# Notebook: reworking a minibinder against phosphomannomutase

Target, phosphomannomutase from Gammaproteobacteria (possibly a single domain of it): MLLAAAGEGVISTLVKALPQRFTHSDRIQSFATEKSQMMIAEGKSDLANLLTLLGFDNVEIKSVDETDGLRITLSDQRIVHLRPSGNAPELRCYVEADSYENSKDCVERSLRYVQSL

Starting minibinder: MKLSDFSPEQQKYLLKNKKRIKKILKKIIKEKSSELSPKIRTELNDFFLDMPGAQELENSYKMPIKVLAAVFQ

Computed backbone of the complex, before any changes:
């Protein structure tokens, strides 16, 4: 298949060019879509408070993307993305950080907070 | 990295989703970017949240792409 042969070379080149980042994703299953929407709306109204509740200290917000839930880029380049799933009543959390352990800790803290709501 | 490097359950999941993987890889190639877009990152995250044992793979920005590419070698 042409895609397999040509794509492998292109994919290898792409992977080499991508920055080194560590990521983790997890979800809360059976989480009502309405609760996700409320949590996101409340977070949008006071992002600094949301970050404090999720355990992010000594960082500032670099940017926010609200087109798919709430995707926050932090001053230390971490990304925190909270979003409802498109195909199930789930809340999903994705974090990019400077190590795998940091990204995992951030996701676990964030989902622990969300689950407590 | 080769398909045979994965557990039988992971291989089954990857092969079941071969068409979906092809679409994701085509989007990555078309973007011609040194950084994956948020939409592609979301598709990768969703794909791997449903994969058996995925949390035991190193969760790095590059590993998801290498796993998908292994299906088509």
């Amino acid at each position: 298949m042409l895609l397999a042969a040509a794509g492998e070379g292109v994919i290898s080149t792409l992977v080499k060019a991508l920055p080194q980042r560590f990521t983790h994703s997890d979800r809360i299953q059976s989480f009502a879509t309405e609760k996700s929407q409320m949590m996101i709306a409340e977070g949008k109204s006071d992002l600094a408070n949301l970050l404090t509740l999720l355990g992010f200290d000594n960082v500032e917000i670099k940017s926010v993307d609200e087109t798919d839930g709430l995707r926050i880029t932090l001053s230390d380049q971490r990304i925190v993305h909270l979003r409802p799933s498109g195909n199930a009543p789930e809340l999903r959390c994705y974090v990019e950080a400077d190590s795998y352990e940091n990204s995992k800790d951030c996701v676990e803290r964030s989902l622990r907070y969300v689950q407590s709501l | 990295m080769k398909l045979s490097d994965f557990s039988p359950e992971q291989q089954k999941y990857l092969l079941k989703n071969k068409k979906r993987i092809k679409k994701i890889l085509k989007k990555i190639i078309k973007e011609k970017s040194s950084e994956l877009s948020p939409k592609i990152r979301t598709e990768l995250n969703d794909f791997f949240l449903d994969m058996p044992g995925a949390q035991e793979l190193e969760n790095s920005y590059k590993m998801p792409i290498k796993v998908l590419a292994a299906v088509f070698q």

The structures described here, and every call of stronger or weaker binding, came from computation; none was checked by measurement.

## N45F + Y61L

The first design changed two binder residues. N45, on helix 2, hydrogen-bonded to the target's S25 and packed against its Y94. Y61, on helix 3, packed on the target's L18, P19 and R21 and shared a backbone-to-backbone hydrogen bond with R21.

Binding after N45F + Y61L was predicted to be stronger, so both mutations were carried forward. F45 gave up the S25 bond but stayed on Y94. L61 kept L18, P19 and the backbone bond. More nonpolar, aromatic surface against Y94 may have helped, though the two changes were not separated.

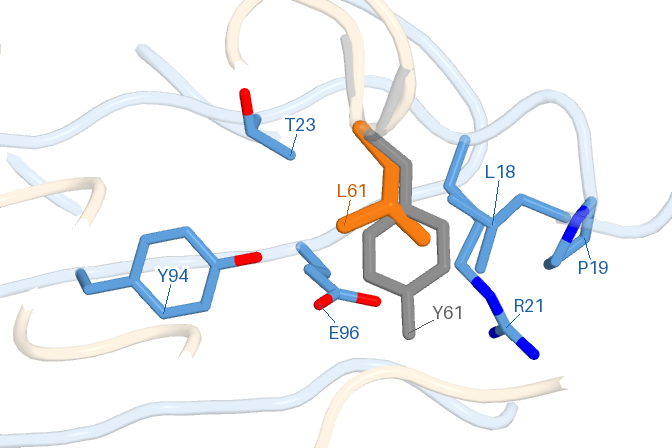
Close-up of Y61L with target residues L18, P19, R21, T23, Y94 and E96; the old side chain is gray, the new one orange and the target's residues blue. Dashes in these pictures mark polar contacts in a single prediction; the text counts only contacts that most of the models share.

## E58D + L61F

E58, in the loop before helix 3, made only marginal contact with the target's Q20. L61 held L18, P19 and the backbone bond to R21. This design shortened the first and put an aromatic ring at the second.

With E58D + L61F in place, the binder was predicted to underperform the current lead by a wide margin, and the lead stayed. F61 packed on the target's L18, R21 and T23, but its backbone bonded to T23 instead of R21. The bulkier ring may have disturbed that pairing.

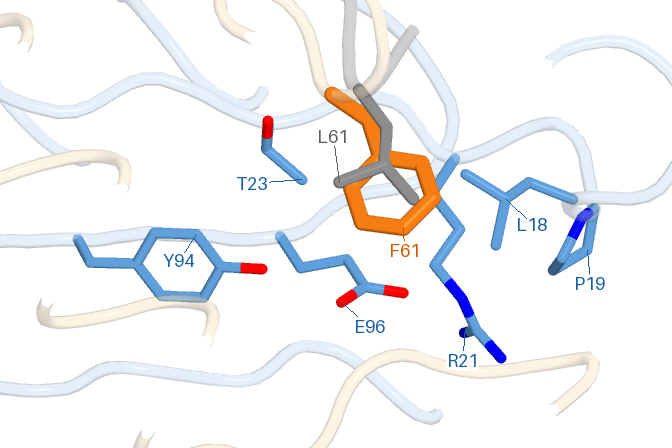
Close-up of L61F with target residues L18, P19, R21, T23, Y94 and E96.

## F45N + L61S

Here F45, packed on the target's Y94, went back to asparagine, while L61, packed on L18 and P19, became serine.

Basically, F45N + L61S pushed predicted binding sharply downward, and neither was kept. N45 still reached Y94. S61 retained the backbone bond with R21 and added side-chain hydrogen bonds to the backbone of P19 and R21, yet it no longer packed on L18 or P19. Losing nonpolar surface at both positions is a likely reason.

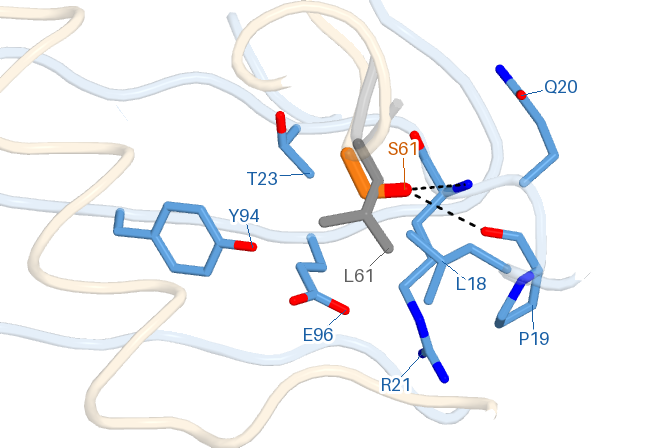
Close-up of L61S with target residues L18, P19, Q20, R21, T23, Y94 and E96.

## P64Q

P64, on helix 3, had no lasting contact with the target. This design replaced it with a longer, polar glutamine.

Binding after P64Q was predicted to be stronger, and Q64 joined the current lead. The new side chain only grazed the target's T23. Meanwhile L61 let go of L18 and P19, and the binder's R41 began packing on E96. These contacts do not clearly explain the gain.

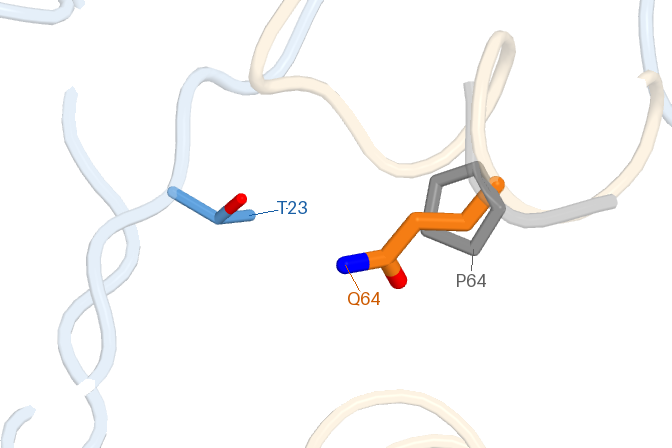
Close-up of P64Q with target residue T23.

## S34G + L49F + L61Y + Q64R

Four mutations came together. S34, in the loop before helix 2, lightly touched the target's L14 and L18. L49, on helix 2, packed on S25, D26, R27 and R92. L61 packed on R21 and T23 and kept its backbone bond to R21, and Q64 brushed T23.

With all four in place, the binder was predicted to underperform the current lead, which stayed unchanged. F49 added packing on Y94, Y61 hydrogen-bonded to E96, and R64 hydrogen-bonded to T23. However, the backbone bond between L61 and R21 was gone. That loss may have mattered, but the set cannot be untangled from this design alone.

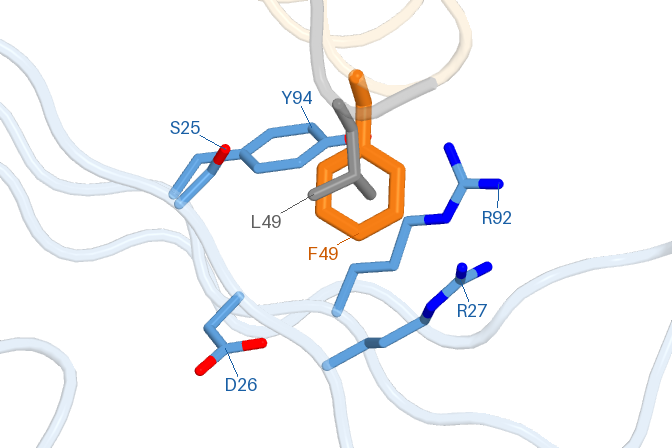
Close-up of L49F with target residues S25, D26, R27, R92 and Y94.

## S34G

This design tested the loop mutation by itself, replacing a serine that lay lightly against the target's L14 and L18.

Basically, S34G pushed predicted binding downward, so S34 remained. G34 still skimmed L14, A17 and L18, but F45 lost its packing on E96 and D46 lost a hydrogen bond to Y94. Glycine's extra flexibility may have loosened this loop. The result also makes S34G a probable contributor to the four-mutation loss.

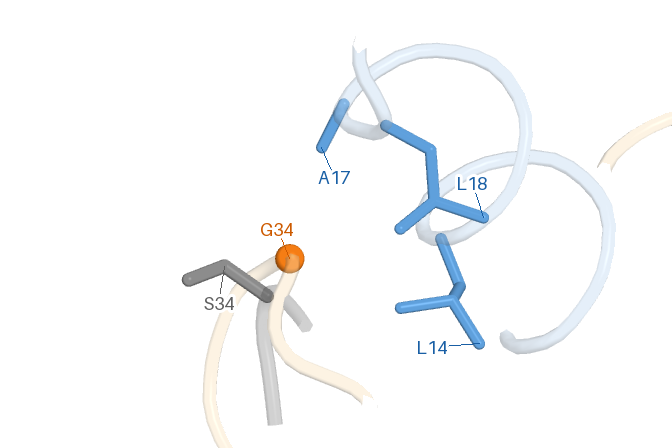
Close-up of S34G with target residues L14, A17 and L18.

## E58R + K62Y

E58 now hydrogen-bonded to the target's Q20. K62, on helix 3, packed on V15 and L18, and its side chain hydrogen-bonded to the backbone of both. The design made the first basic and the second aromatic.

Binding after E58R + K62Y was predicted to be weaker, and the lead stood. R58 bonded to T23 through its own backbone. Y62 kept only the packing on V15, and L61 lost its backbone bond to R21. Tyrosine apparently could not replace lysine's polar contacts, although E58R may have contributed.

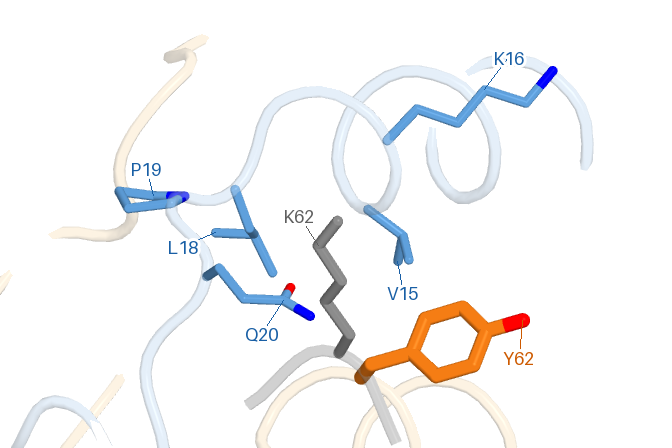
Close-up of K62Y with target residues V15, K16, L18, P19 and Q20.

## K22D + D46Y + K62D + A69S

K22, on helix 1, packed on the target's L3. D46, on helix 2, formed salt bridges with R83 and R92 and a hydrogen bond to Y94. K62 held V15 and L18, and A69, on helix 3, barely met I11.

With these four in place, the binder was predicted to fall far short of the current lead, and none was kept. The whole pose shifted. D22 lost contact, Y46 turned to the target's D68, D62 kept only V15, and S69 changed little. Removing the negative charge that faced two arginines is a plausible cause, but not an isolated one.

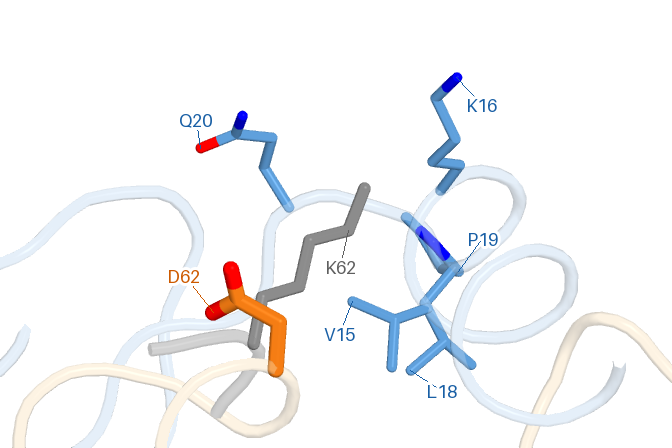
Close-up of K62D with target residues V15, K16, L18, P19 and Q20.

## I29E + K66E

I29, on helix 1, packed on the target's G7, V10 and I11. K66, on helix 3, packed on V15. Both became glutamate.

Basically, I29E + K66E pushed predicted binding upward, and both entered the current lead. E29 kept V10 and I11 but left G7, while E66 stayed on V15. Nearby, E58 started packing on Y100. The contacts show no clear source for the gain.

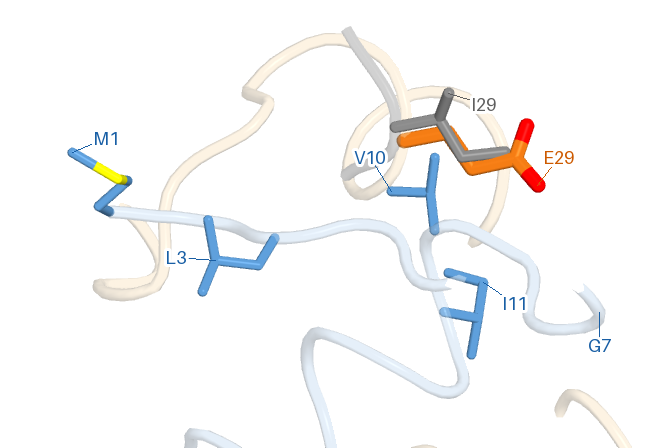
Close-up of I29E with target residues M1, L3, G7, V10 and I11.

## S34K + L61H

In the new lead, S34 hydrogen-bonded to the backbone of the target's M1, and L61 packed on R21 while sharing the backbone bond with it. This design introduced lysine and histidine.

Binding after S34K + L61H was predicted to be weaker, so the lead was unchanged. K34 only skimmed L18 and P19. H61 packed on T23 and hydrogen-bonded to E96, but lost the backbone bond to R21. The new polar contact apparently did not make up for what was lost.

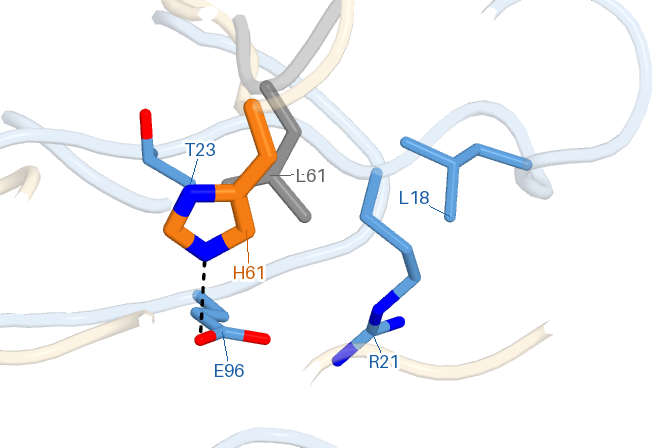
Close-up of L61H with target residues L18, R21, T23 and E96.

## E35D

E35 sits in the loop before helix 2. It had bridged to the target's R21 in the starting design, but had no steady contact in the current lead. Aspartate keeps the charge on a shorter side chain.

With E35D in place, the binder was predicted to match the current lead, which was retained. D35 lightly touched L14 and L18. Little contact was at stake, which fits the flat result.

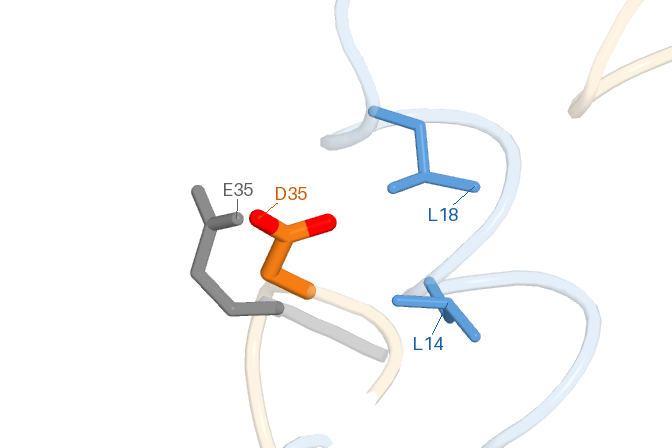
Close-up of E35D with target residues L14 and L18.

## K22L + K32G + L49Y + E58Y

K22 had no steady contact, and K32, in the loop after helix 1, merely brushed the target's L2. L49 packed on S25, D26 and R92, and E58 packed on Y100. All four changed at once.

Basically, this set pushed predicted binding upward, and all four mutations were carried forward. Y49 packed on D26 and R27, G32 grazed L3 and V10, and neither L22 nor Y58 held a steady contact. F45 spread onto H24, S25 and V95. That wider nonpolar contact may account for some of the gain, but no single mutation can claim it.

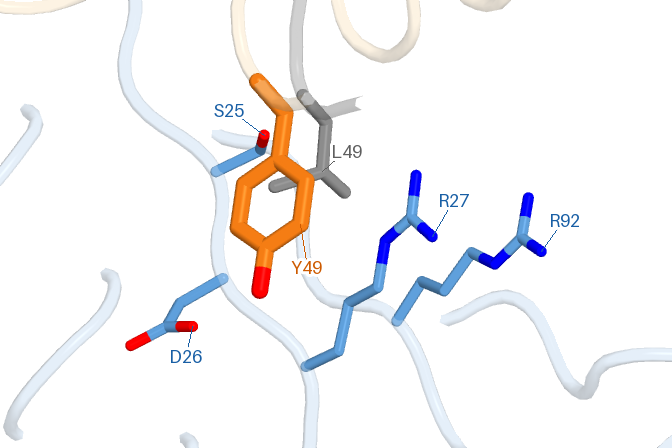
Close-up of L49Y with target residues S25, D26, R27 and R92.

## Y49S + K62E

Y49 packed on the target's D26 and R27, and K62 held V15 and L18 by packing and side-chain hydrogen bonds to their backbone. The design cut the first down to serine and reversed the charge of the second.

Binding after Y49S + K62E was predicted to be weaker, and both originals stayed. S49 barely reached S25, and E62 kept only V15. Lost aromatic surface and lost lysine contacts could each have contributed.

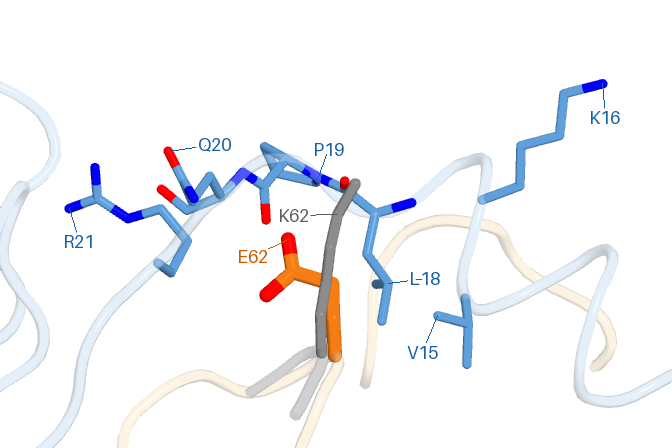
Close-up of K62E with target residues V15, K16, L18, P19, Q20 and R21.

## L61E

L61 packed on the target's R21 and T23 and shared the backbone bond with R21. Here it alone became glutamate.

With L61E in place, the binder was predicted to match the current lead, so L61 stayed. E61 kept the backbone bond and the packing on R21, but left T23 and sat near the like-charged E96. The retained R21 contacts may have balanced that repulsion.

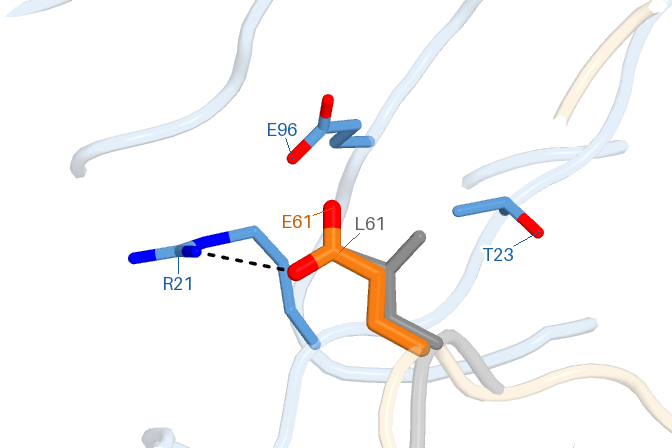
Close-up of L61E with target residues R21, T23 and E96.

## D50N + I65H

D50, on helix 2, formed a salt bridge with the target's R27. I65, on helix 3, packed on V15. One mutation removed a charge, and the other put a polar ring in place of a nonpolar side chain.

Basically, D50N + I65H pushed predicted binding sharply downward, and the lead stayed. The model could not place this binder reliably, so there are no new contacts to interpret. Losing the charge pair and the nonpolar contact would fit the drop.

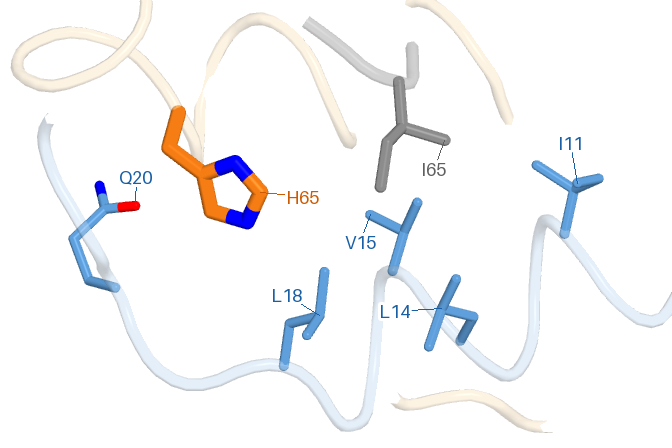
Close-up of I65H, the variant laid onto the earlier design's pose, with target residues I11, L14, V15, L18 and Q20.

## R41Y + L61E

R41, on helix 2, formed a salt bridge with the target's E96, despite lying near the like-charged R21 and R71. It became tyrosine, alongside the L61E mutation already tried alone.

Binding after R41Y + L61E was predicted to be weaker, and neither was adopted. Y41 packed on R71 and E96 without the salt bridge, and E61 again sat near E96. Since L61E alone was neutral, losing R41's positive charge is the likelier cause, though the pair may also interact.

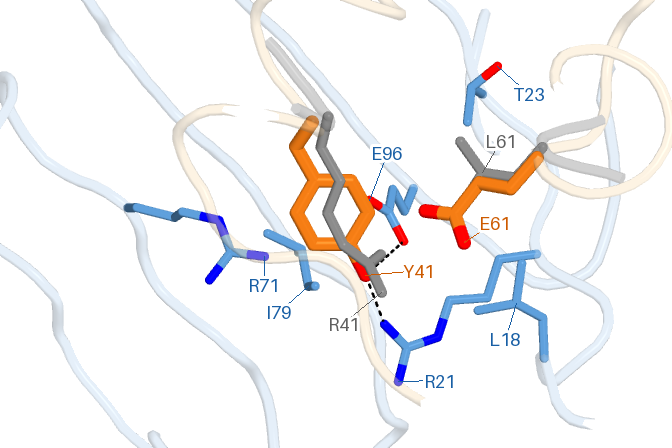
Close-up of R41Y + L61E with target residues L18, R21, T23, R71, I79 and E96.

## S60R

S60, in the loop leading into helix 3, packed on the target's F22. This design put a large, charged arginine there.

With S60R in place, the binder was predicted to fall far behind the current lead, and S60 was kept. No dependable placement emerged, so the new contacts are unknown. Arginine's size and charge may not suit the space beside F22.

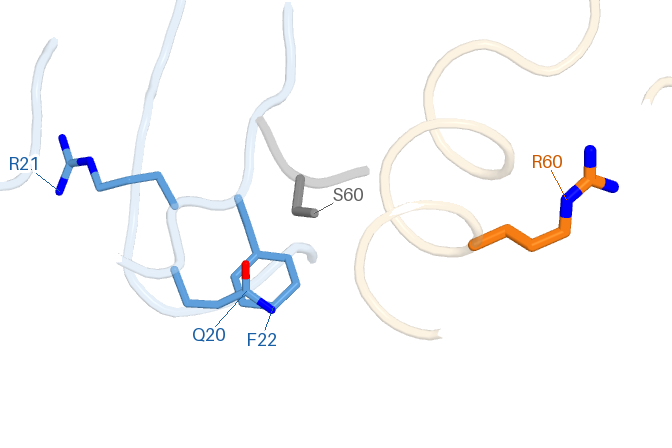
Close-up of S60R, the variant laid onto the earlier design's pose, with target residues Q20, R21 and F22.

## The final design

The overall best was the design that added K22L + K32G + L49Y + E58Y, predicted to bind far better than the starting one.

Final minibinder: MKLSDFSPEQQKYLLKNKKRILKILKKIEKEGSSELSPKIRTELFDFFYDMPGAQELYNSLKMQIEVLAAVFQ

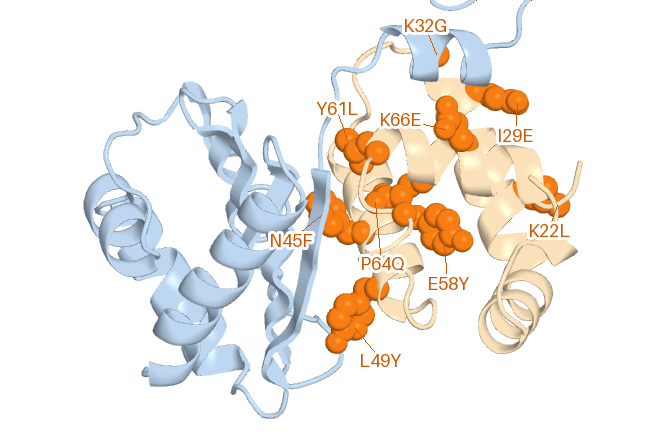
The whole final complex, target pale blue and binder pale orange, with the side chains that differ from the start as orange spheres.

## What this target wants from a binder

The predictions favor a nonpolar, aromatic residue at binder position 45, where F45 covers T23, H24, S25, Y94, V95 and E96 of the target. Asparagine there did worse, though always alongside a change at 61. Tyrosine at 49 suits D26 and R27, but its benefit was never isolated.

Charge should answer charge. D46 and D50 face target arginines, and R41 pairs with E96. Replacements at all three appeared only in losing combinations, so these lessons are probable rather than settled.

On helix 3, K62 looks worth keeping: tyrosine, aspartate and glutamate all lost its hold on L18, each in a weaker combination. I65 offers nonpolar contact with V15. At 61, leucine is a sound choice and glutamate was neutral. Phenylalanine, serine, tyrosine and histidine appeared only in losing sets, and serine's result shows that keeping the backbone bond to R21 is not enough.

The connecting loops favor small side chains, but not simply the smallest. S34 did better than glycine, and S60 far better than arginine. Position 35 tolerates either acid, while glutamate at 29 and 66 was accepted as a pair. Above all, avoid bulk beside F22 and the loss of charges that pair with the target.